# Design review: a minibinder against a colicin immunity protein

The target is a colicin immunity protein from Enterobacterales.

Target sequence: MSIYLKDYIDSFIEKKITADEFADSYMSKWKCERDGNLLEKDEDHLSELLSSTFCLADMYNPDDDREEYELNEDQLRDGINKLVLDYLTKK

Starting binder: GRIYDMLFERGPNRILVRINVTDGRLFVNAFAKVDGKYTEESYDTEVKSEEELKEAIKEAIELAYEFAEEELGEDPDEEAEAAALLEEEEEED

Co-folded model of the target and the binder:
């Protein structure tokens, strides 16, 4: 169970950490947990939340040169918050 | 149902392929960030037996490698291989 990734997402949603801290660190943690075969043990809905969050984190760009698909901090937090709400309501 | 993830990377470009098995169906989603464009593609198929599931997963993995080679070029870097379900079935009872 990838409880640490979920806790890390919650910390970002709660504004305890910034998008600059969150995005790269989350992606690194996700890869570490996959390499340790922890992700494959998660429930379907949790696993979907975690991998979808990886994709949003990868689209984060703090600078003004963002491409159309890229996200600023508020957009990243809003997108992840939506994913968390979807996760909480699908069970 | 279990989730399997494959991440293919080449420089700034990447593809994440997610395989999910739920209610007798296998779902495959590909999320691609390539050359400043983000795309999503998906398909699903019915699996009625453990044998059909194993073959569907094998095909999904093969298609993921083909898609990654097409989008990222030959021999993209892969962070992890093999779906967990296939690994469990190949190891030991």

Every binding verdict here rests on predicted structures, so contacts and outcomes alike are computed rather than measured.

## I3->N, T22->S and Y38->V

The predicted effect of I3->N, T22->S and Y38->V is a large decrease in binding from the starting design, which is the baseline until a mutant beats it. Binder I3 rests against target D44 and S47, Y38 covers target M59 and Y69, and T22 grazes target D44. The mutant has no reliable pose, so lost packing is only a possible cause.

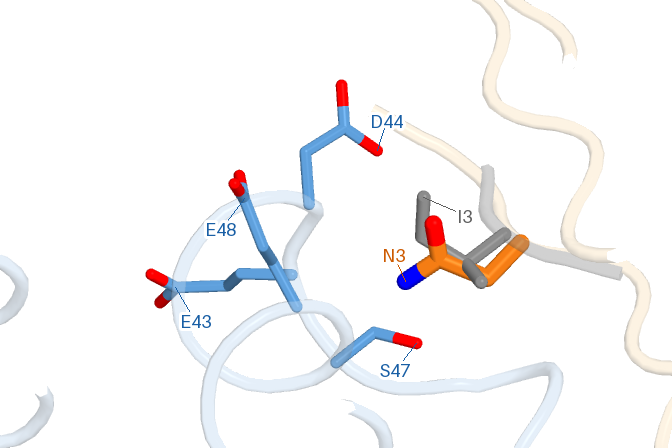
I3->N overlaid on the baseline pose, with the old side chain gray, the new one orange, and target E43, D44, S47 and E48 blue. The close-ups each come from a single predicted structure, whose polar contacts are dashed; a bond that most other predictions lack is treated as absent in the text.

## R14->Q, E79->D and A80->L

For the R14->Q, E79->D and A80->L mutant, predicted affinity falls sharply. Binder R14, on strand 2, forms a salt bridge with target D58 that neutral glutamine cannot keep. That may explain the fall, but the complex is uncertain and the two helix 2 changes could contribute.

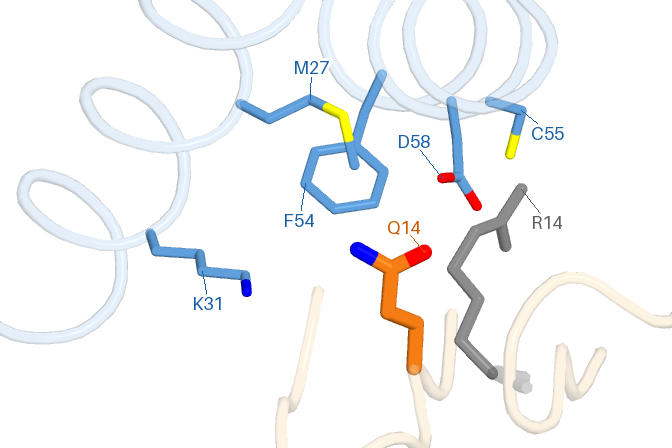
R14->Q on the baseline pose, near target F54, C55 and D58.

## R14->H and A84->N

Carrying R14->H and A84->N, the binder is expected to be weaker than the baseline. No dependable pose emerges. Binder A84 has no lasting target contact, so suspicion falls on the histidine, which is shorter than arginine, mostly uncharged and probably a poor partner for target D58.

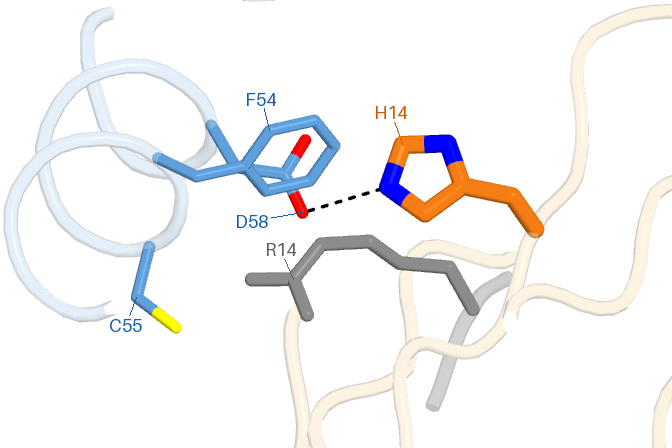
R14->H beside target F54, C55 and D58.

## M6->Q and E79->K

M6->Q with E79->K brings a large decrease in predicted binding. Binder M6 only brushes target R34, while E79 lies near the similarly negative target D35. Reversing that charge looks helpful, yet the mutant cannot be placed confidently, and the old contacts do not explain why.

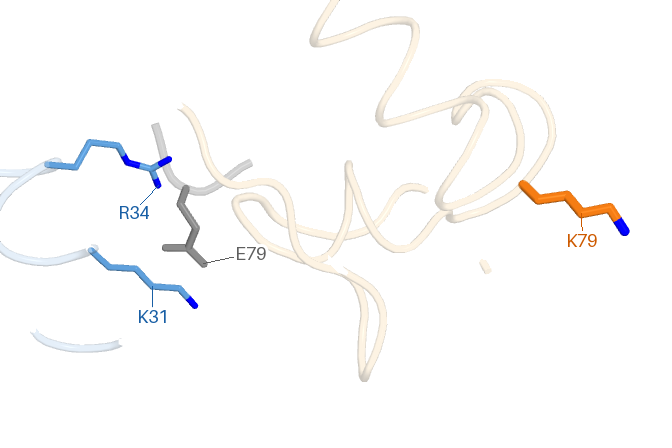
E79->K on the baseline pose, near target K31 and R34.

## R2->H and V21->I

With R2->H and V21->I, modelled affinity drops far below the baseline. Binder R2 just reaches target E40 and D44, and V21 makes no consistent contact. Such slight involvement leaves the loss unexplained, and there is no trustworthy new pose to inspect.

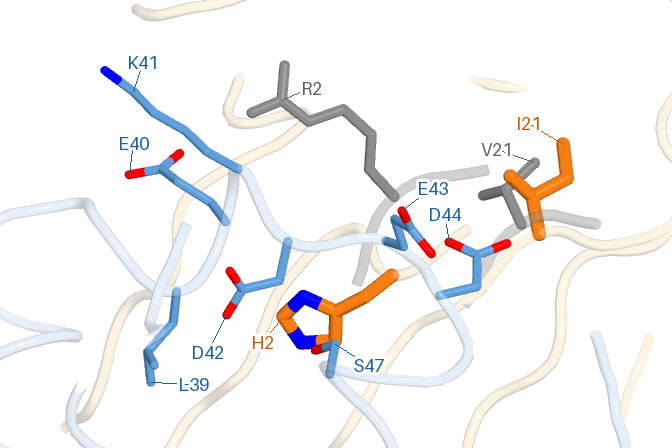
R2->H and V21->I on the baseline pose, with target E40, K41 and D44.

## I3->K, K33->I and E79->W

A binder carrying I3->K, K33->I and E79->W is predicted to be much weaker. Binder K33, on strand 3, pairs with the charge of target D58, hydrogen bonds to its backbone and leans on target Y69. Isoleucine can make neither polar interaction, a plausible cost, though the pose is unresolved and the other changes may share the blame.

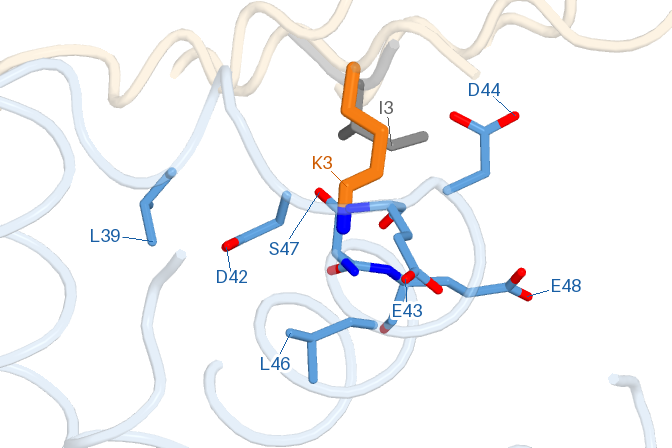
I3->K on the baseline pose, near target D42, D44 and S47.

## I3->N, M6->F and E81->Q

The computed effect of I3->N, M6->F and E81->Q is an increase in binding, and this mutant becomes the baseline. Binder N3 hydrogen bonds to target D44, where isoleucine only packed, while F6 and Q81 make no steady contact. Binder L7 also gains contact with target W30, and L16 with target S51 and C55. An amide plausibly suits this polar patch, but I3->N also appeared in the first mutant, so it guarantees nothing alone.

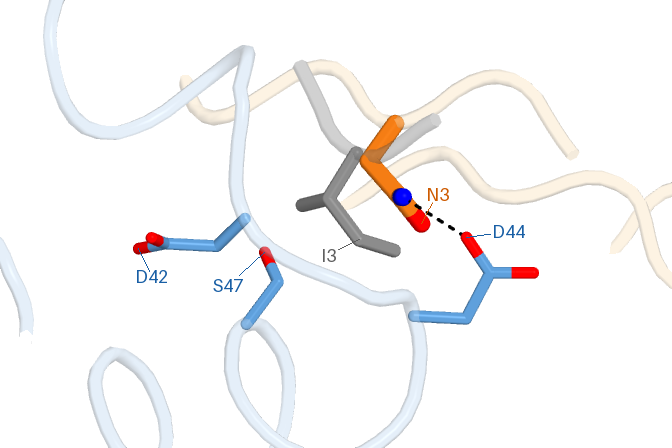
I3->N beside target D42, D44 and S47.

## G1->E, R14->H and K37->R

For G1->E, R14->H and K37->R, predicted affinity falls steeply against the new baseline. Binder G1 and K37 hardly reach the target, whereas R14 holds the salt bridge to target D58. Although the pose is uncertain, another loss on replacing this arginine suggests that the bridge matters.

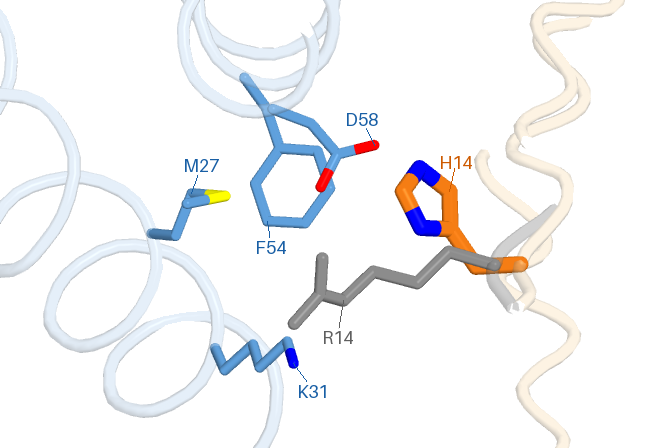
R14->H with target M27, K31, F54 and D58.

## N3->Y, L16->F and K37->M

Carrying N3->Y, L16->F and K37->M, the design is expected to bind far more weakly. Binder L16 nestles among target W30, S51, F54 and C55, and N3 bonds to target D44. Larger rings might crowd either site, but no credible pose is available to confirm it.

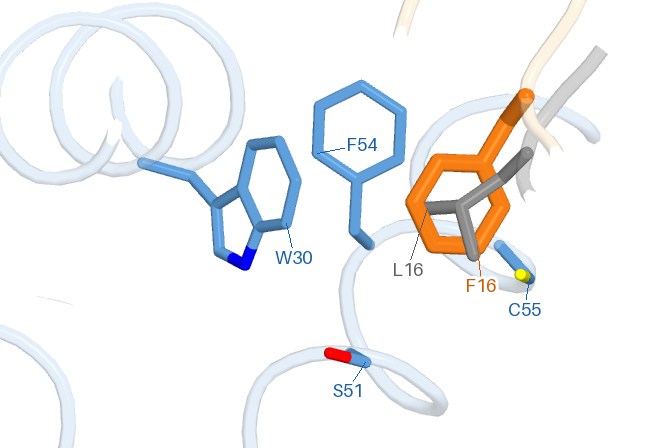
L16->F among target W30, S51, F54 and C55.

## D5->H and L7->F

The prediction for D5->H with L7->F is a decrease in binding. Binder H5 stays against target W30 and adds a hydrogen bond to target S47. Binder F7 keeps the leucine's partners, and its backbone bonds to target R34. However, binder L16 loses target S51 and F54, and R18 loses target E48, so gains on strand 1 may come at the expense of strand 2.

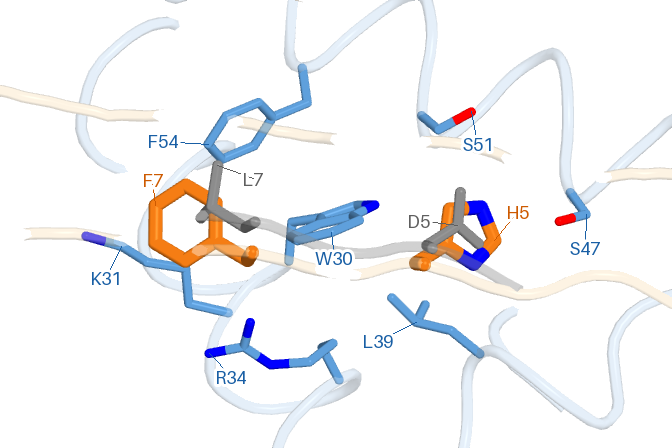
L7->F and D5->H with target W30, K31, R34, S47 and F54.

## D5->F and F31->Y

For the D5->F and F31->Y mutant, computed affinity stays about level, and the baseline stands. Where binder D5 met only target W30, F5 also reaches target R34, L39 and S51. Binder N3 shifts from target D44 to E40, L7 leaves target W30, and Y31 touches target C55 as F31 did. These gains and losses may cancel.

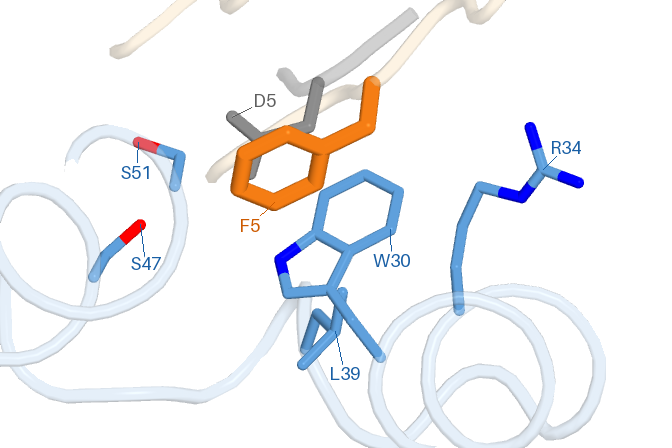
D5->F among target W30, R34, L39 and S51.

## D5->F, T45->V and E90->D

Carrying D5->F, T45->V and E90->D, the binder is predicted to be stronger, and all three changes enter the baseline. Binder F5 again spreads over target W30, R34, L39 and S51, where a ring can bury more nonpolar surface than aspartate. Binder N3 again moves to the backbone of target E40. Binder positions 45 and 90 have no regular target contact before or after. Either they help indirectly or F31->Y masked a gain in the previous mutant; the contacts cannot decide.

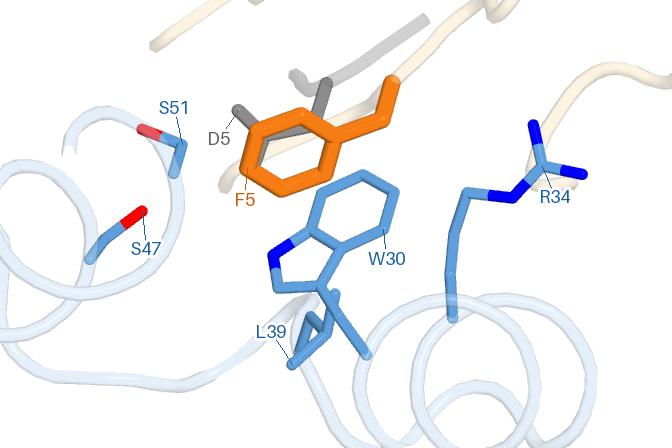
D5->F with target W30, R34, L39, S47 and S51.

## R2->M, F31->Y and K37->G

R2->M, F31->Y and K37->G make essentially no difference to predicted binding and are not kept. Binder M2 gives up a salt bridge with target E40 but lies against both E40 and K41, and the backbone of binder G1 bonds to target D44. Binder Y31 and G37 match the old contacts. This salt bridge therefore seems replaceable.

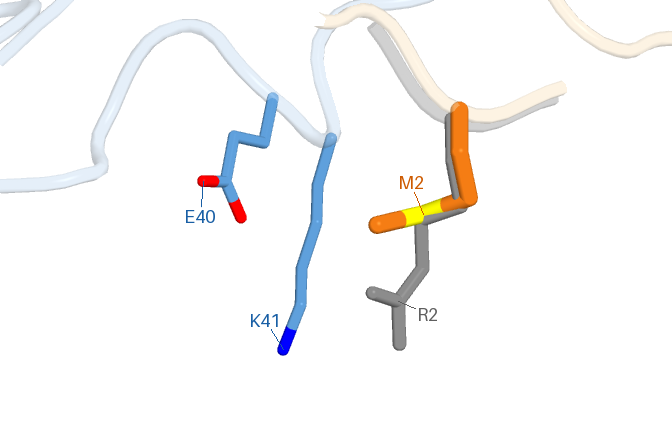
R2->M beside target E40 and K41.

## N3->I, E79->D and Q81->K

With N3->I, E79->D and Q81->K, modelled affinity falls a long way. Binder N3 hydrogen bonds to target S47 and the backbone of target E40 and D42, whereas I3 only skims the surface. Binder R18 also loses its bonds to target D44 and S47. A new salt bridge from binder D79 to target R34 apparently cannot compensate.

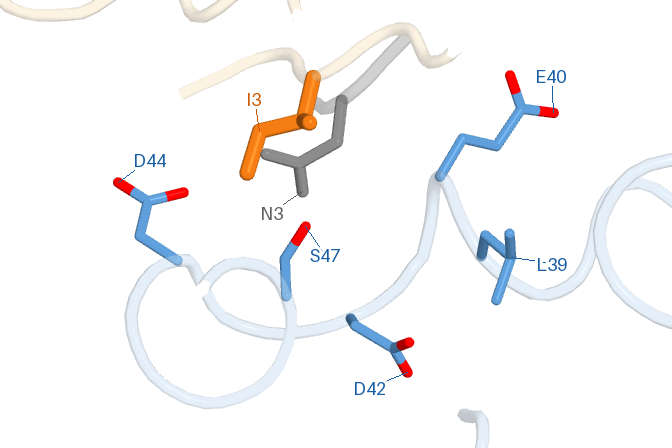
N3->I near target E40, D42, D44 and S47.

## N3->I, Y38->V and Q81->K

Carrying N3->I, Y38->V and Q81->K, the binder is expected to be weaker than the baseline. Binder K81 gains a salt bridge to target D35, and V38 keeps target M59 and Y69 while losing C55. The hydrogen bonds of binder N3 and R18 vanish again, making that network the likeliest common cause.

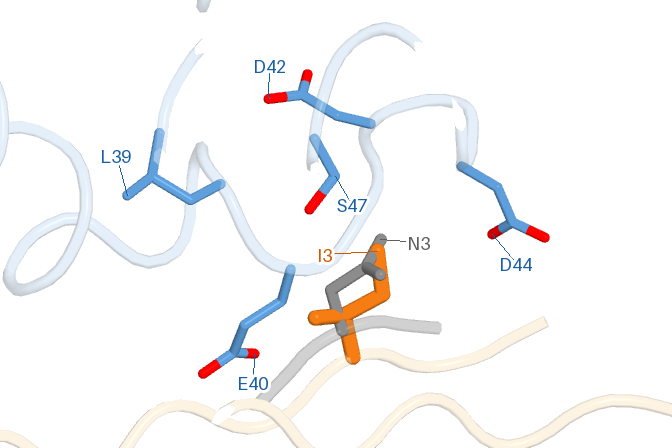
N3->I with target L39, E40, D42 and S47.

## G1->R, R18->F and K33->Y

The computed result of G1->R, R18->F and K33->Y is a large decrease in binding. Binder R18 bonds to target D44 and S47, and K33 to target D58. Aromatic rings probably serve these acidic, polar sites badly, though without a convincing pose the changes cannot be weighed separately.

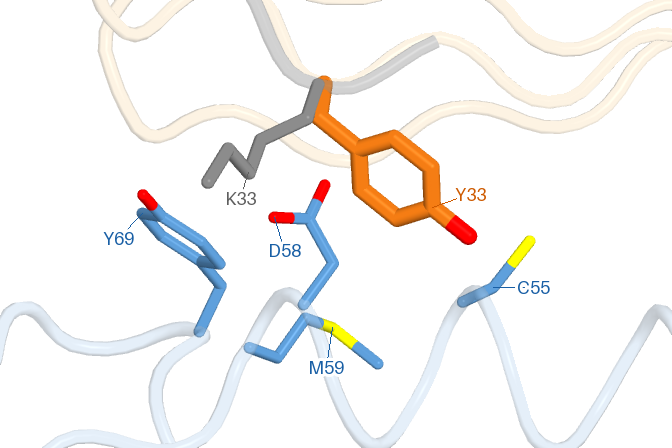
K33->Y on the baseline pose, near target D58, M59 and Y69.

## Y38->V, E79->D and Q81->H

For Y38->V, E79->D and Q81->H, predicted affinity holds roughly level, leaving the baseline in place. Binder V38 loses target C55, but L16 picks it up and F31 reaches target M59. Binder D79 and H81 make no stable contact. Since Y38->V and E79->D are tolerated here, the two N3->I losses more likely trace to that change or its companion, Q81->K.

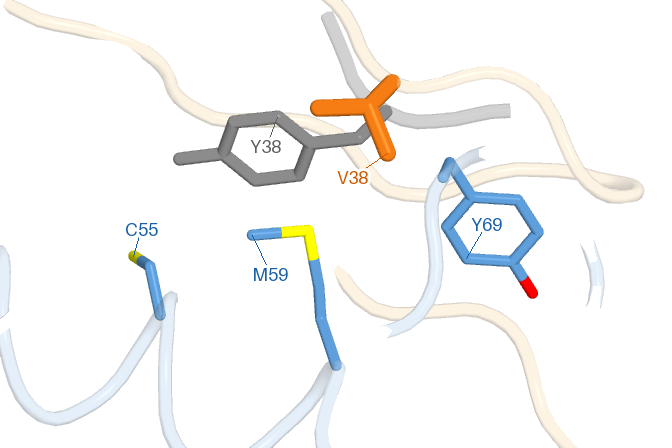
Y38->V beside target C55, M59 and Y69.

## F31->M and Y38->V

Carrying F31->M and Y38->V, the binder is predicted to be stronger, and both changes are kept. Binder F31 met only target C55, while flexible M31 also lies along target S51 and S52. Binder V38 retains target M59 and Y69, and R14 leaves the like-charged target K31 and bonds to the backbone of target C55. Because Y38->V brought no gain in other combinations, methionine is the likelier contributor, although it is never tested alone.

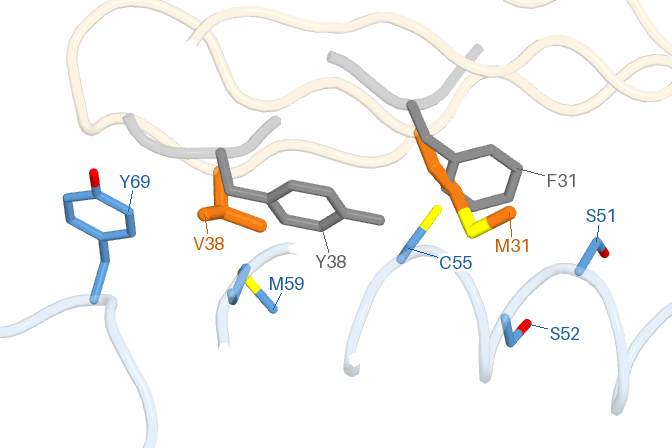
Y38->V and F31->M with target S51, S52, C55, M59 and Y69.

## The accumulated changes

This last mutant is the best overall, with a confidently modelled interface and far better predicted binding than the start. It carries I3->N, D5->F, M6->F, F31->M, Y38->V, T45->V, E81->Q and E90->D.

Final binder: GRNYFFLFERGPNRILVRINVTDGRLFVNAMAKVDGKVTEESYDVEVKSEEELKEAIKEAIELAYEFAEEELGEDPDEEAQAAALLEEEDEED

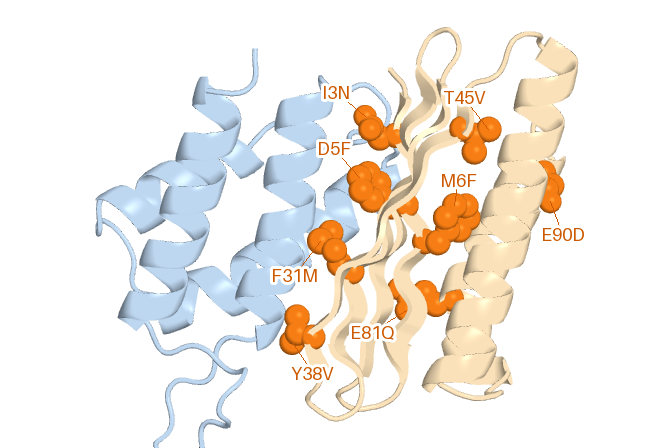
The final complex, with the target pale blue, the binder pale orange and side chains that differ from the start as orange spheres.

## What this target wants

The predictions favor a sheet that combines nonpolar packing with polar anchors, although grouped changes leave each position's role an inference. For packing, they favor an aromatic binder F5 against target W30 and L39, leucines at binder 7 and 16 around target F54 and W30, and flexible binder M31 over target S51, S52 and C55. Valine suffices at binder 38, facing target M59 and Y69.

For anchors, they favor the amide of binder N3 near target E40, D42 and S47, and long, positive side chains elsewhere: binder R18 at target D44 and S47, and binder R14 and K33 at target D58. They argue against replacing these anchors, placing rings at binder 7 or 16, or counting on new helix 2 salt bridges to offset lost hydrogen bonds.